The binder, a nanobody, covers a patch of β-strands and adjoining loops on a thioesterase domain-containing protein, where acidic and basic side chains surround several hydrophobic ones. All structures and effects on binding described here are computed, and none has been tested by experiment.

Target sequence: MNAAQVQALIRMGLPMAEDIDFRVERLDERHALARIPFHGKLVRPGGTLSGPTIMALADAAMYAVILGRLGAVEMAVTSNLNINFLSKPRPEDLLAEASILKLGRRQVVCEVGVFSQSNEEDLVAHVTGTYALPL

Starting binder: QVQLQESGGGLVQAGGSLRLSCAASGSSISRYNIDWDRQAPGKQRELVATINRFGGIIYADSVKGRFTISRDNAKNTVYLQMNSLKPEDTAVYYCNAIRLESDDGEIDYWGQGTQVTVSS

Folding the sequences together gives this model.
């Protein structure tokens, strides 16, 4: 599946992805670059994006790379997600770069780096996660 | 635009070791996911190892425990340490830099390759 197909599938299947304006910018066999545009309604007091929103972006980015690599495995589900919040996001678009670390028969292990658009080397969050594949 | 130059290939006896280098210029290596791929005569190019810019590392099953990928951002270089070399490791080894966050339309950049030959 290409980036546009993956984006449409995720936004159609996950209302939260539609609500945050989730986008798939680029997609290859092992990587996905995802984005959420900056919106005032997503900002916590203090002018930054919330932790749950950052987690949602990272989880959707992992799902995007899995769909891009395997095709329409819509029954794939998050088995675990570990997130470390490393710095405050800037008041701008937030990006997530997801990578497949291991592709097994029953699970996929991924890594995600989350960063503000203008500051890609100062991670907002680092994520590892596993998706369970349908039998 | 990043430019990549591989080095460190050569002829080695089975059981020996080589260290390949992928030196980058024109951009910082820290901005890229870096792959080592190889291609033996008459075979398809295959992934050997990758190091993601956020720290994730992947090895092909055929090289796990024998090969180590590493990155030195200060030297703008990625390395592939190859130990316990086997004749089936004989191939041209390529460095590939991948960047997903860009509007320029280019996603990856390749070096020209370095030959590794392992004699029995």
């Amino acid at each position: 599946m290409n980036a546009a197909q993956v984006q449409a599938l995720i936004r159609m299947g996950l209302p939260m992805a539609e609500d945050i304006d989730f986008r798939v910018e680029r997609l290859d066999e092992r990587h996905a670059l995802a984005r959420i545009p900056f919106h005032g309604k997503l900002v916590r007091p203090g002018g930054t994006l919330s932790g749950p929103t950052i987690m949602a972006l990272a989880d959707a980015a992992m799902y995007a790379v899995i769909l891009g690599r395997l095709g329409a495995v819509e029954m794939a589900v998050t088995s675990n997600l570990n997130i470390n919040f490393l710095s405050k996001p800037r008041p701008e678009d937030l990006l997530a770069e997801a990578s497949i670390l291991k592709l097994g028969r029953r699970q996929v292990v991924c890594e995600v780096g989350v960063f503000s658009q203008s500051n890609e080397e100062d991670l907002v969050a680092h994520v590892t996660g596993t998706y369970a594949l349908p039998l | 635009q990043v430019q990549l130059q591989e080095s460190g290939g050569g002829l080695v006896q089975a059981g020996g070791s080589l260290r390949l280098s992928c030196a980058a210029s024109g951009s910082s290596i820290s901005r890229y996911n870096i792959d080592w791929d190889r291609q033996a005569p008459g075979k398809q190019r295959e992934l050997v190892a990758t190091i993601n810019r956020f720290g994730g590392i992947i090895y092909a099953d055929s090289v796990k425990g024998r090969f180590t990928i590493s990155r030195d951002n200060a030297k703008n270089t990625v390395y592939l340490q190859m130990n316990s070399l086997k004749p089936e490791d004989t191939a041209v080894y390529y460095c590939n830099a991948i960047r997903l966050e860009s509007d320029d339309g280019e996603i990856d950049y390749w070096g020209q390759g370095t030959q590794v030959t392992v004699s029995s």

Residues are numbered sequentially along each chain, not by an antibody scheme. Mutations are always in the binder, and each candidate is compared with the baseline, the best design up to that point.

## Candidate 1

What comes of R53H+I57T+R99K? In CDR2, R53 forms a salt bridge with target E97 and rests on target F115, while I57 grazes target L101. In CDR3, R99 pairs with target E120.

Result: The trio is computed to be unfavorable, and the starting design remains the baseline. No reliable pose emerges. Histidine is shorter than arginine and mostly neutral, so it may lose the bridge, but the other mutations could also contribute.

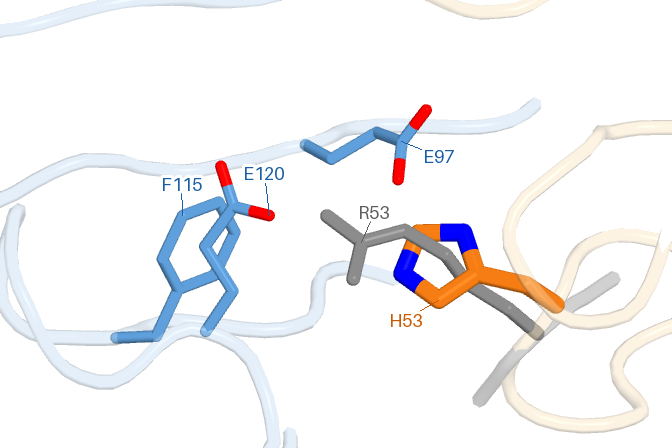
R53H beside target E97, F115 and E120, with the old side chain gray, the new one orange and target residues blue. Dashes in these pictures mark polar contacts in a single prediction; a bond that most other predictions lack is treated as absent in the text.

## Candidate 2

What does N52T do in CDR2, where the asparagine hydrogen-bonds to target E111?

Result: This candidate is superior by the score and becomes the baseline. T52 keeps the same bond, so the contacts do not explain the gain. The branched, less flexible threonine may hold its donor group more steadily.

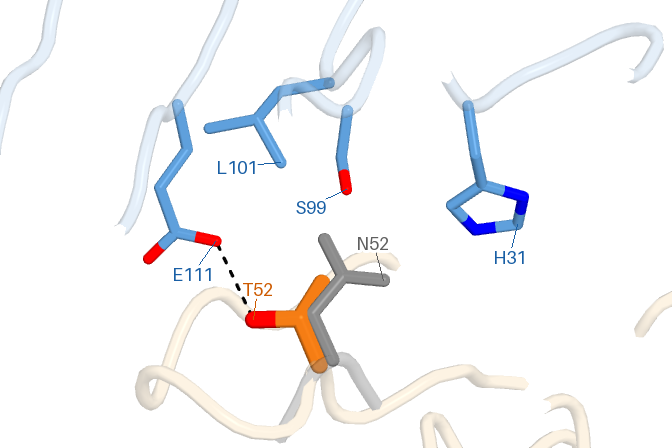
N52T with target H31, S99, L101 and E111.

## Candidate 3

How does L100Q fare? This CDR3 leucine lies against target H31, A32, L33 and E97, and its backbone hydrogen-bonds to target R26.

Result: The mutation is computed to be strongly unfavorable and is dropped. The model cannot place the binder with confidence. Glutamine probably brings a polar amide into a spot better filled by hydrocarbon.

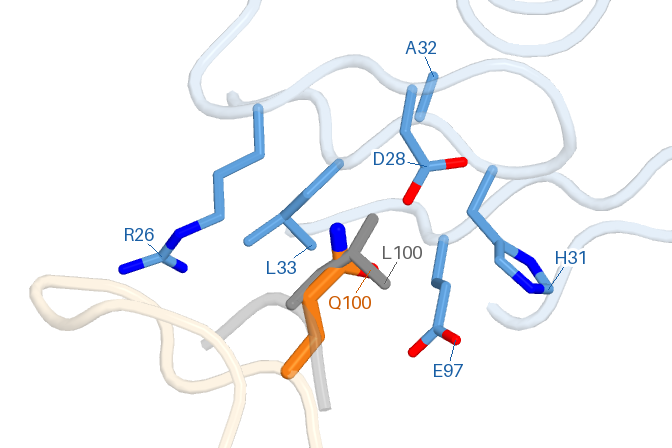
L100Q among target R26, D28, H31, A32, L33 and E97.

## Candidate 4

What follows from R31F+F54R+L100V? R31 in CDR1 forms salt bridges with target E120 and E121. F54 in CDR2 covers target E97, G113, F115 and L123, and L100 sits by target H31 and L33.

Result: Far inferior by the score, the set is discarded, and its docking is uncertain. It removes a positive charge, replaces a packed ring with a charged chain and shrinks a hydrophobic contact. Any of these could be responsible.

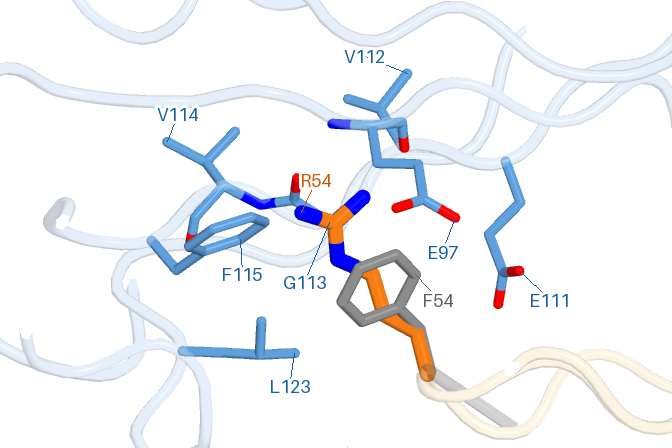
F54R laid onto the earlier design's pose, near target E97, E111, G113, F115 and L123.

## Candidate 5

What happens in CDR3 with L100I+S102P? L100 fills its site around target H31 and L33, and the backbones of both L100 and S102 hydrogen-bond to target R26.

Result: The pair is computed to be favorable and is carried forward. I100 packs against target R26, H31, L33 and E97, and P102 meets target L33. Both backbone bonds disappear, as does one from binder S30 to target E121. Hydrophobic packing and a stiffer loop may outweigh those losses, though neither mutation can be credited alone.

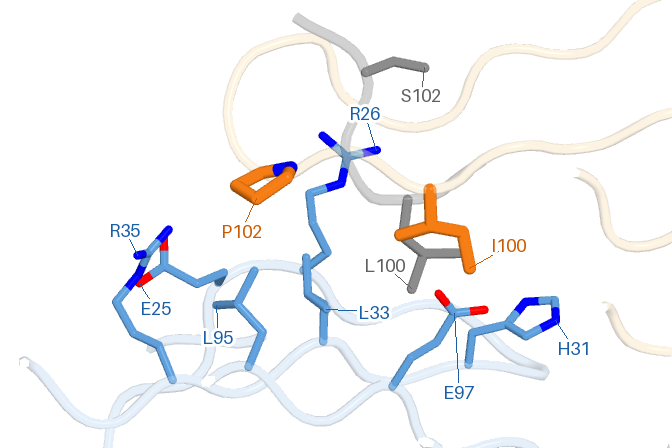
L100I+S102P with target R26, H31, L33, R35, L95 and E97.

## Candidate 6

What is the effect of R31K+D35F in CDR1? R31 leans on target E121 and pairs with its charge, while D35 forms a salt bridge with target R30.

Result: The candidate is much inferior by the score, so the baseline stands. No dependable complex is predicted. Phenylalanine adds bulk and cannot supply the aspartate's charge, a plausible cause, although lysine's shorter reach may also matter.

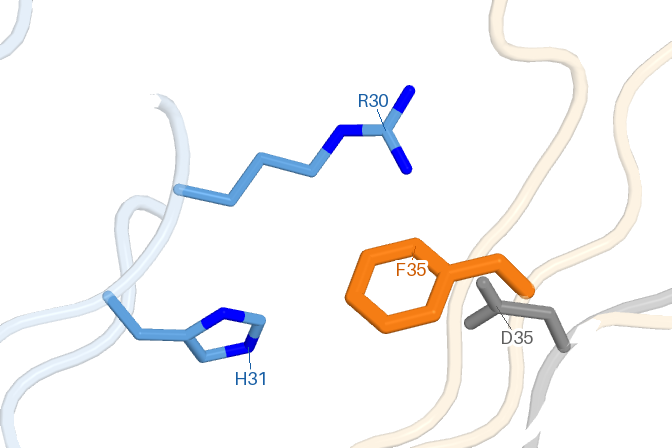
D35F next to target R30 and H31.

## Candidate 7

How does the interface respond to N33R? This CDR1 asparagine donates a hydrogen bond to target E97.

Result: The change is computed to be highly unfavorable and is not kept. The binder's position becomes uncertain. Arginine complements glutamate in charge, but it is probably too long for a space that asparagine already spans, with target R30 nearby to repel it.

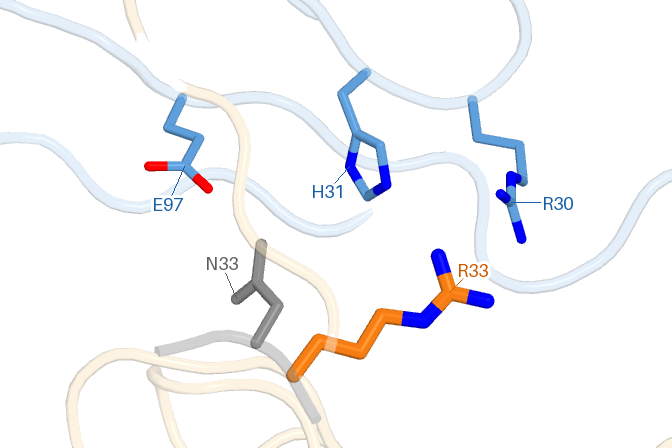
N33R near target R30, H31 and E97.

## Candidate 8

Where does R99F+P102D lead? In CDR3, R99 makes a salt bridge with target E120, and P102 rests against target L33.

Result: By the score it is far inferior, and both mutations are set aside. With no trustworthy pose, the cause can only be inferred: one mutation removes a charge pair, and the other puts an acid beside a hydrophobic side chain.

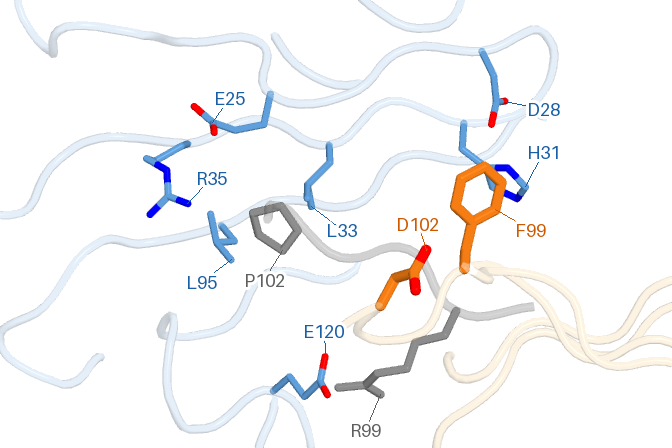
R99F+P102D laid onto the earlier design's pose, with target E25, L33, R35 and E120.

## Candidate 9

What does F54P bring to CDR2? The phenylalanine ring lies across target E97, E111, G113, F115 and L123.

Result: The computed effect is strongly unfavorable, and F54 stays. The variant finds no convincing placement. Target G113 has no side chain, which probably leaves room for a broad ring. Proline would fill little of that space and could also distort the loop.

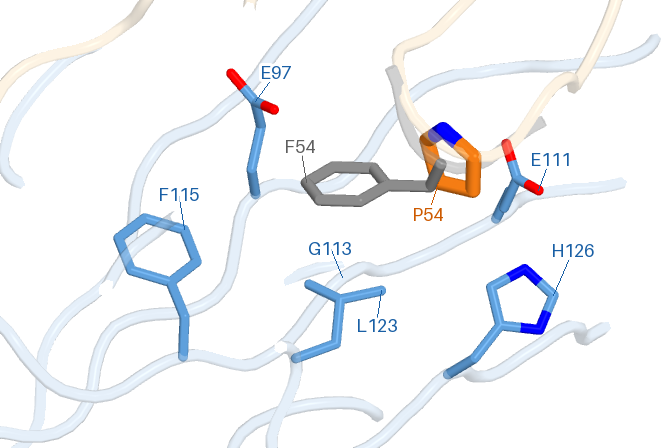
F54P facing target E97, E111, G113, F115, L123 and H126.

## Candidate 10

How does F54L+G56R compare? F54 occupies the patch around target G113, and the backbone of its CDR2 neighbor G56 hydrogen-bonds to target E111.

Result: This pair is markedly inferior by the score and goes no further. Its binding mode is unresolved. Leucine is hydrophobic but lacks the flat ring, and arginine may crowd a close backbone approach. The two effects cannot be separated.

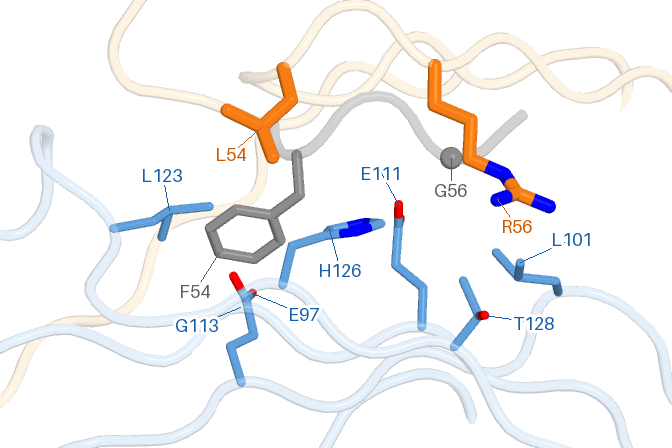
F54L+G56R with target E97, L101, E111, G113 and L123.

## Candidate 11

What about F54N+I58L? In CDR2, F54 contacts target F115, L123 and their neighbors, while I58 touches target L101.

Result: The combination is computed to be very unfavorable, leaving the baseline unchanged. Modelling gives no firm pose. A small polar amide is a likely poor substitute for the ring, in keeping with the other replacements of F54, though I58L may share the blame.

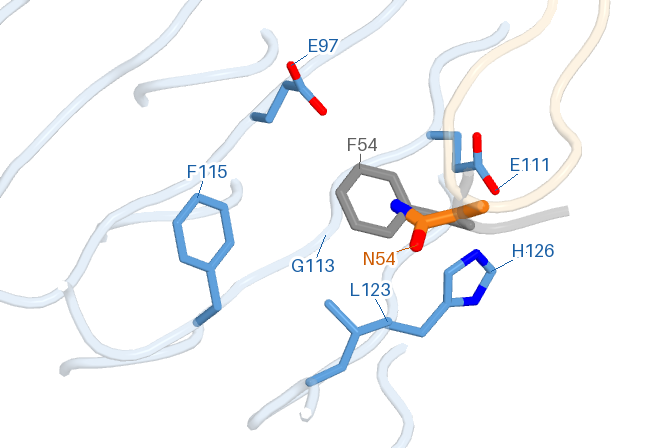
F54N opposite target E97, E111, G113, F115, L123 and H126.

## Candidate 12

What results from R31P+G55S? R31 in CDR1 has both packing and a salt bridge with target E121. G55 in CDR2 only brushes target E111.

Result: The candidate is rejected as far inferior by the score, with no well-defined docking. Proline cannot form the salt bridge, and both mutations restrict the shapes their loops can take, so either might dislodge the binder.

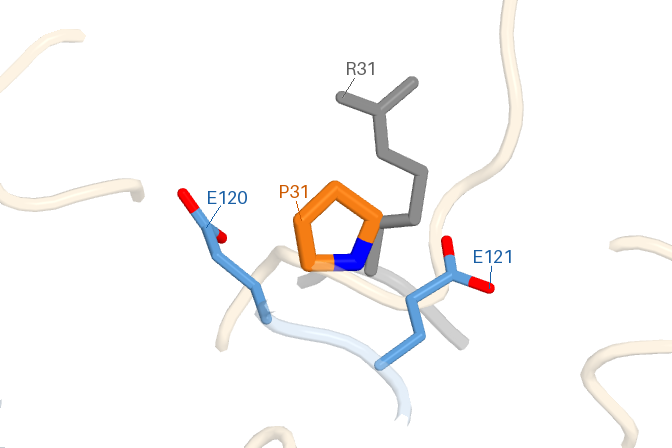
R31P beside target E120 and E121.

## Candidate 13

What does D104G change, given that this CDR3 aspartate has no lasting contact with the target?

Result: It is computed to be strongly favorable, giving a new baseline. The G104 backbone hydrogen-bonds to target R26. P102 leaves target L33 to pack against target L95 and make a backbone hydrogen bond with target R35, and binder S30 regains its bond to target E121. Glycine probably lets the loop settle into a closer fit, and removing an acid near target E25 may help.

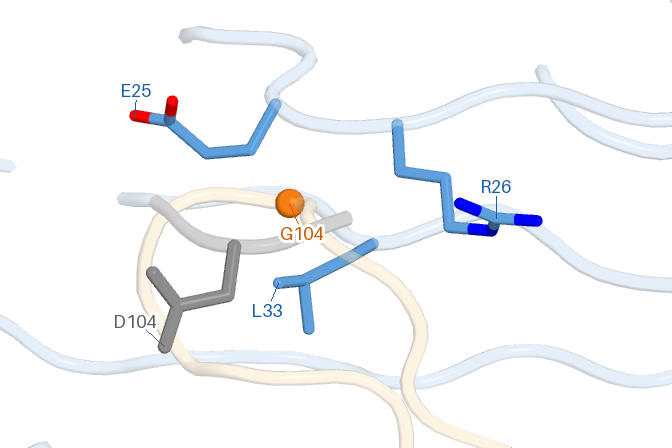
D104G, with the old binder laid onto the new pose, near target E25, R26 and L33.

## Candidate 14

What does the charge reversal E106R do in CDR3? The glutamate lies against target R26 and forms a salt bridge with it, but is also close to the acidic target D28.

Result: The mutation is computed to be about neutral and is not adopted here. R106 still packs against target R26 and now pairs with target D28, but it approaches the positive charges of target R26 and R30. Attraction and repulsion appear to trade places with little net effect.

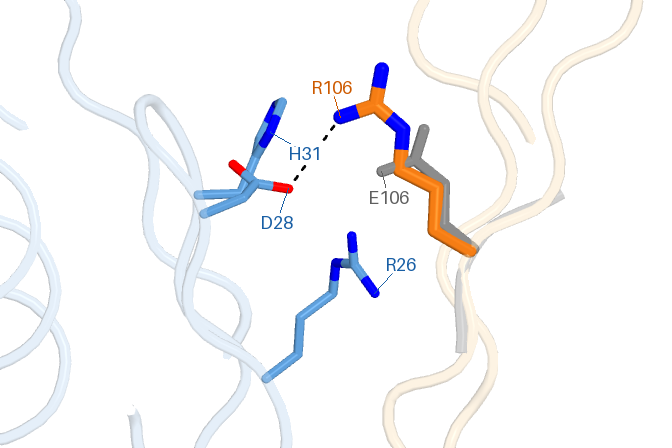
E106R with target R26, D28 and H31.

## Candidate 15

How does R31K+G55H+G104K turn out? R31 bridges to target E120 and E121, G55 skims target E111, and the G104 backbone bonds to target R26.

Result: The set is greatly inferior by the score and is abandoned. K31 touches target E121 but makes neither salt bridge, H55 adds no substantial contact, and K104 has no stable partner. P102 returns from target R35 and L95 to target L33, and binder E106 stops packing against target R26. The lost bridges and apparent reversal of the CDR3 shift probably both count.

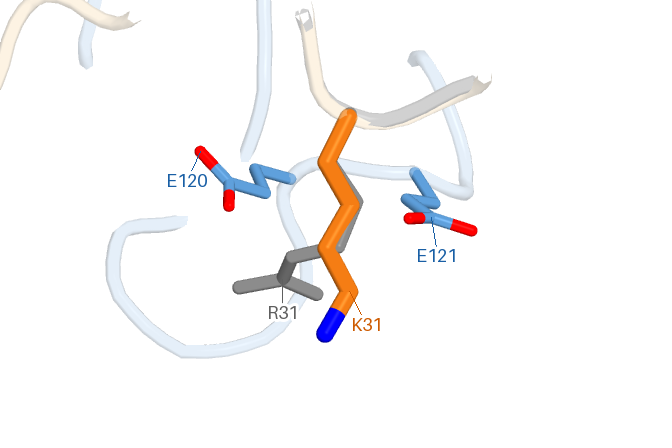
R31K near target E120 and E121.

## Candidate 16

What is the outcome of I57L+I58A+E106R? In CDR2, I57 has only glancing contact with target L101, while I58 packs against it. E106 pairs with target R26, close to target D28.

Result: Together they are computed to be favorable, and all three join the baseline. L57 and A58 keep similar contacts with target L101, and R106 bridges to target D28 while staying against the like-charged target R26. Framework L47 gains packing with target R30. Binder S30 and T50 lose hydrogen bonds to target E121 and R30 respectively, and I100 loses touch with target R26. Since E106R alone changed little, the CDR2 mutations probably contribute, perhaps by letting the binder reseat, but the contacts give no clear explanation.

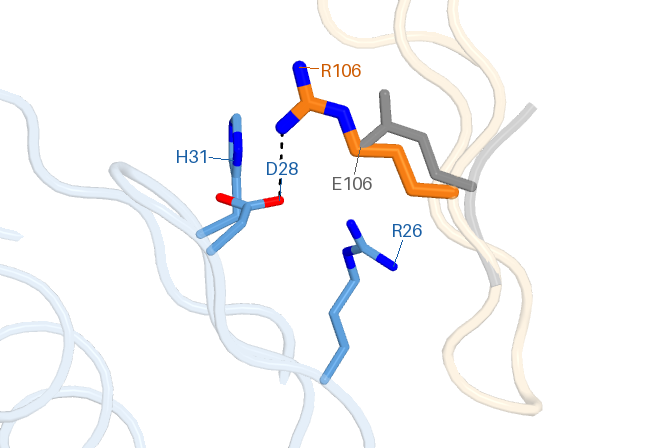
E106R alongside target R26, D28 and H31.

## Candidate 17

What does R53Y do in CDR2, where the arginine now forms salt bridges with both target E97 and E120?

Result: The mutation is computed to be strongly unfavorable, and R53 is retained. Y53 offers only a hydrogen bond to the backbone of target E120. F54 shifts from target F115 toward target V112 and H126, I100 loses target H31, and R31 gains packing with target E121. The two acids seem to need a long, positively charged partner, which also fits the earlier candidate containing R53H.

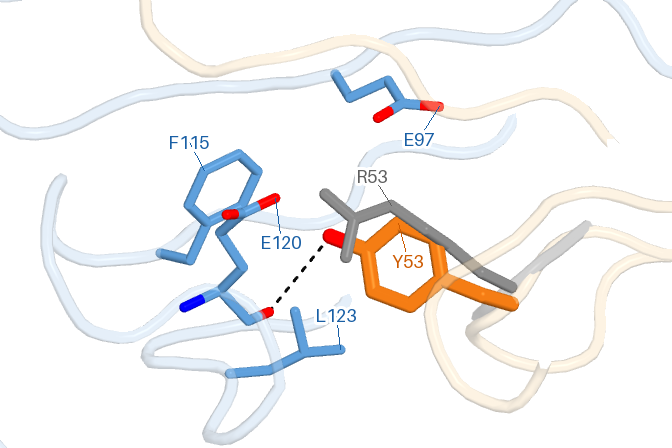
R53Y with target E97, F115, E120 and L123.

## The resulting design

The best design is candidate 16, which carries N52T+I57L+I58A+L100I+S102P+D104G+E106R. It is far superior to the start by the score, and its interface is predicted with confidence.

Final binder: QVQLQESGGGLVQAGGSLRLSCAASGSSISRYNIDWDRQAPGKQRELVATITRFGGLAYADSVKGRFTISRDNAKNTVYLQMNSLKPEDTAVYYCNAIRIEPDGGRIDYWGQGTQVTVSS

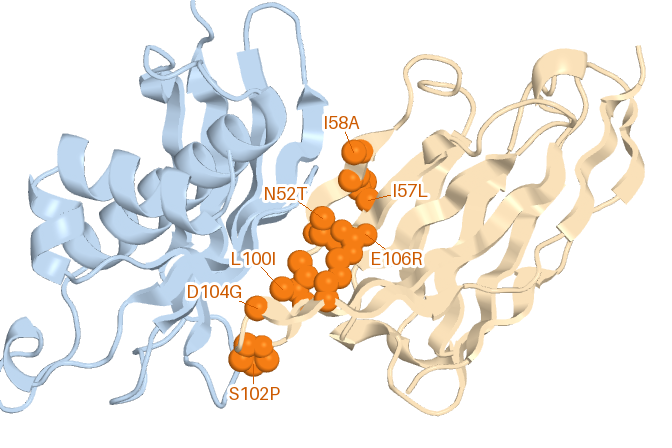
The final complex, with the target pale blue, the binder pale orange and side chains that differ from the start as orange spheres.

## What this target wants

The predictions favor arginines at binder positions 31, 53 and 99, facing the acidic target E97, E120 and E121, and an aspartate at 35 opposite target R30. The evidence is most direct for R53, since the others were changed only in combinations. Compact polar side chains suit the hydrogen bonds, with N33 reaching target E97 and T52 reaching target E111, helped by the G56 backbone.

For packing, the models favor the F54 ring over target G113, F115 and L123, and isoleucine at 100 against target H31 and L33. In CDR3 they prefer P102 with a flexible G104, whose backbones reach target R35 and R26. Position 58 tolerates alanine in the combination tried, and position 106 accepts either charge.

The predictions argue against neutralizing R53, replacing the ring at 54, putting a long side chain at 33 or making position 100 polar. Less certainly, they discourage swapping the interface arginines for lysine or adding side chains at glycines 55, 56 and 104.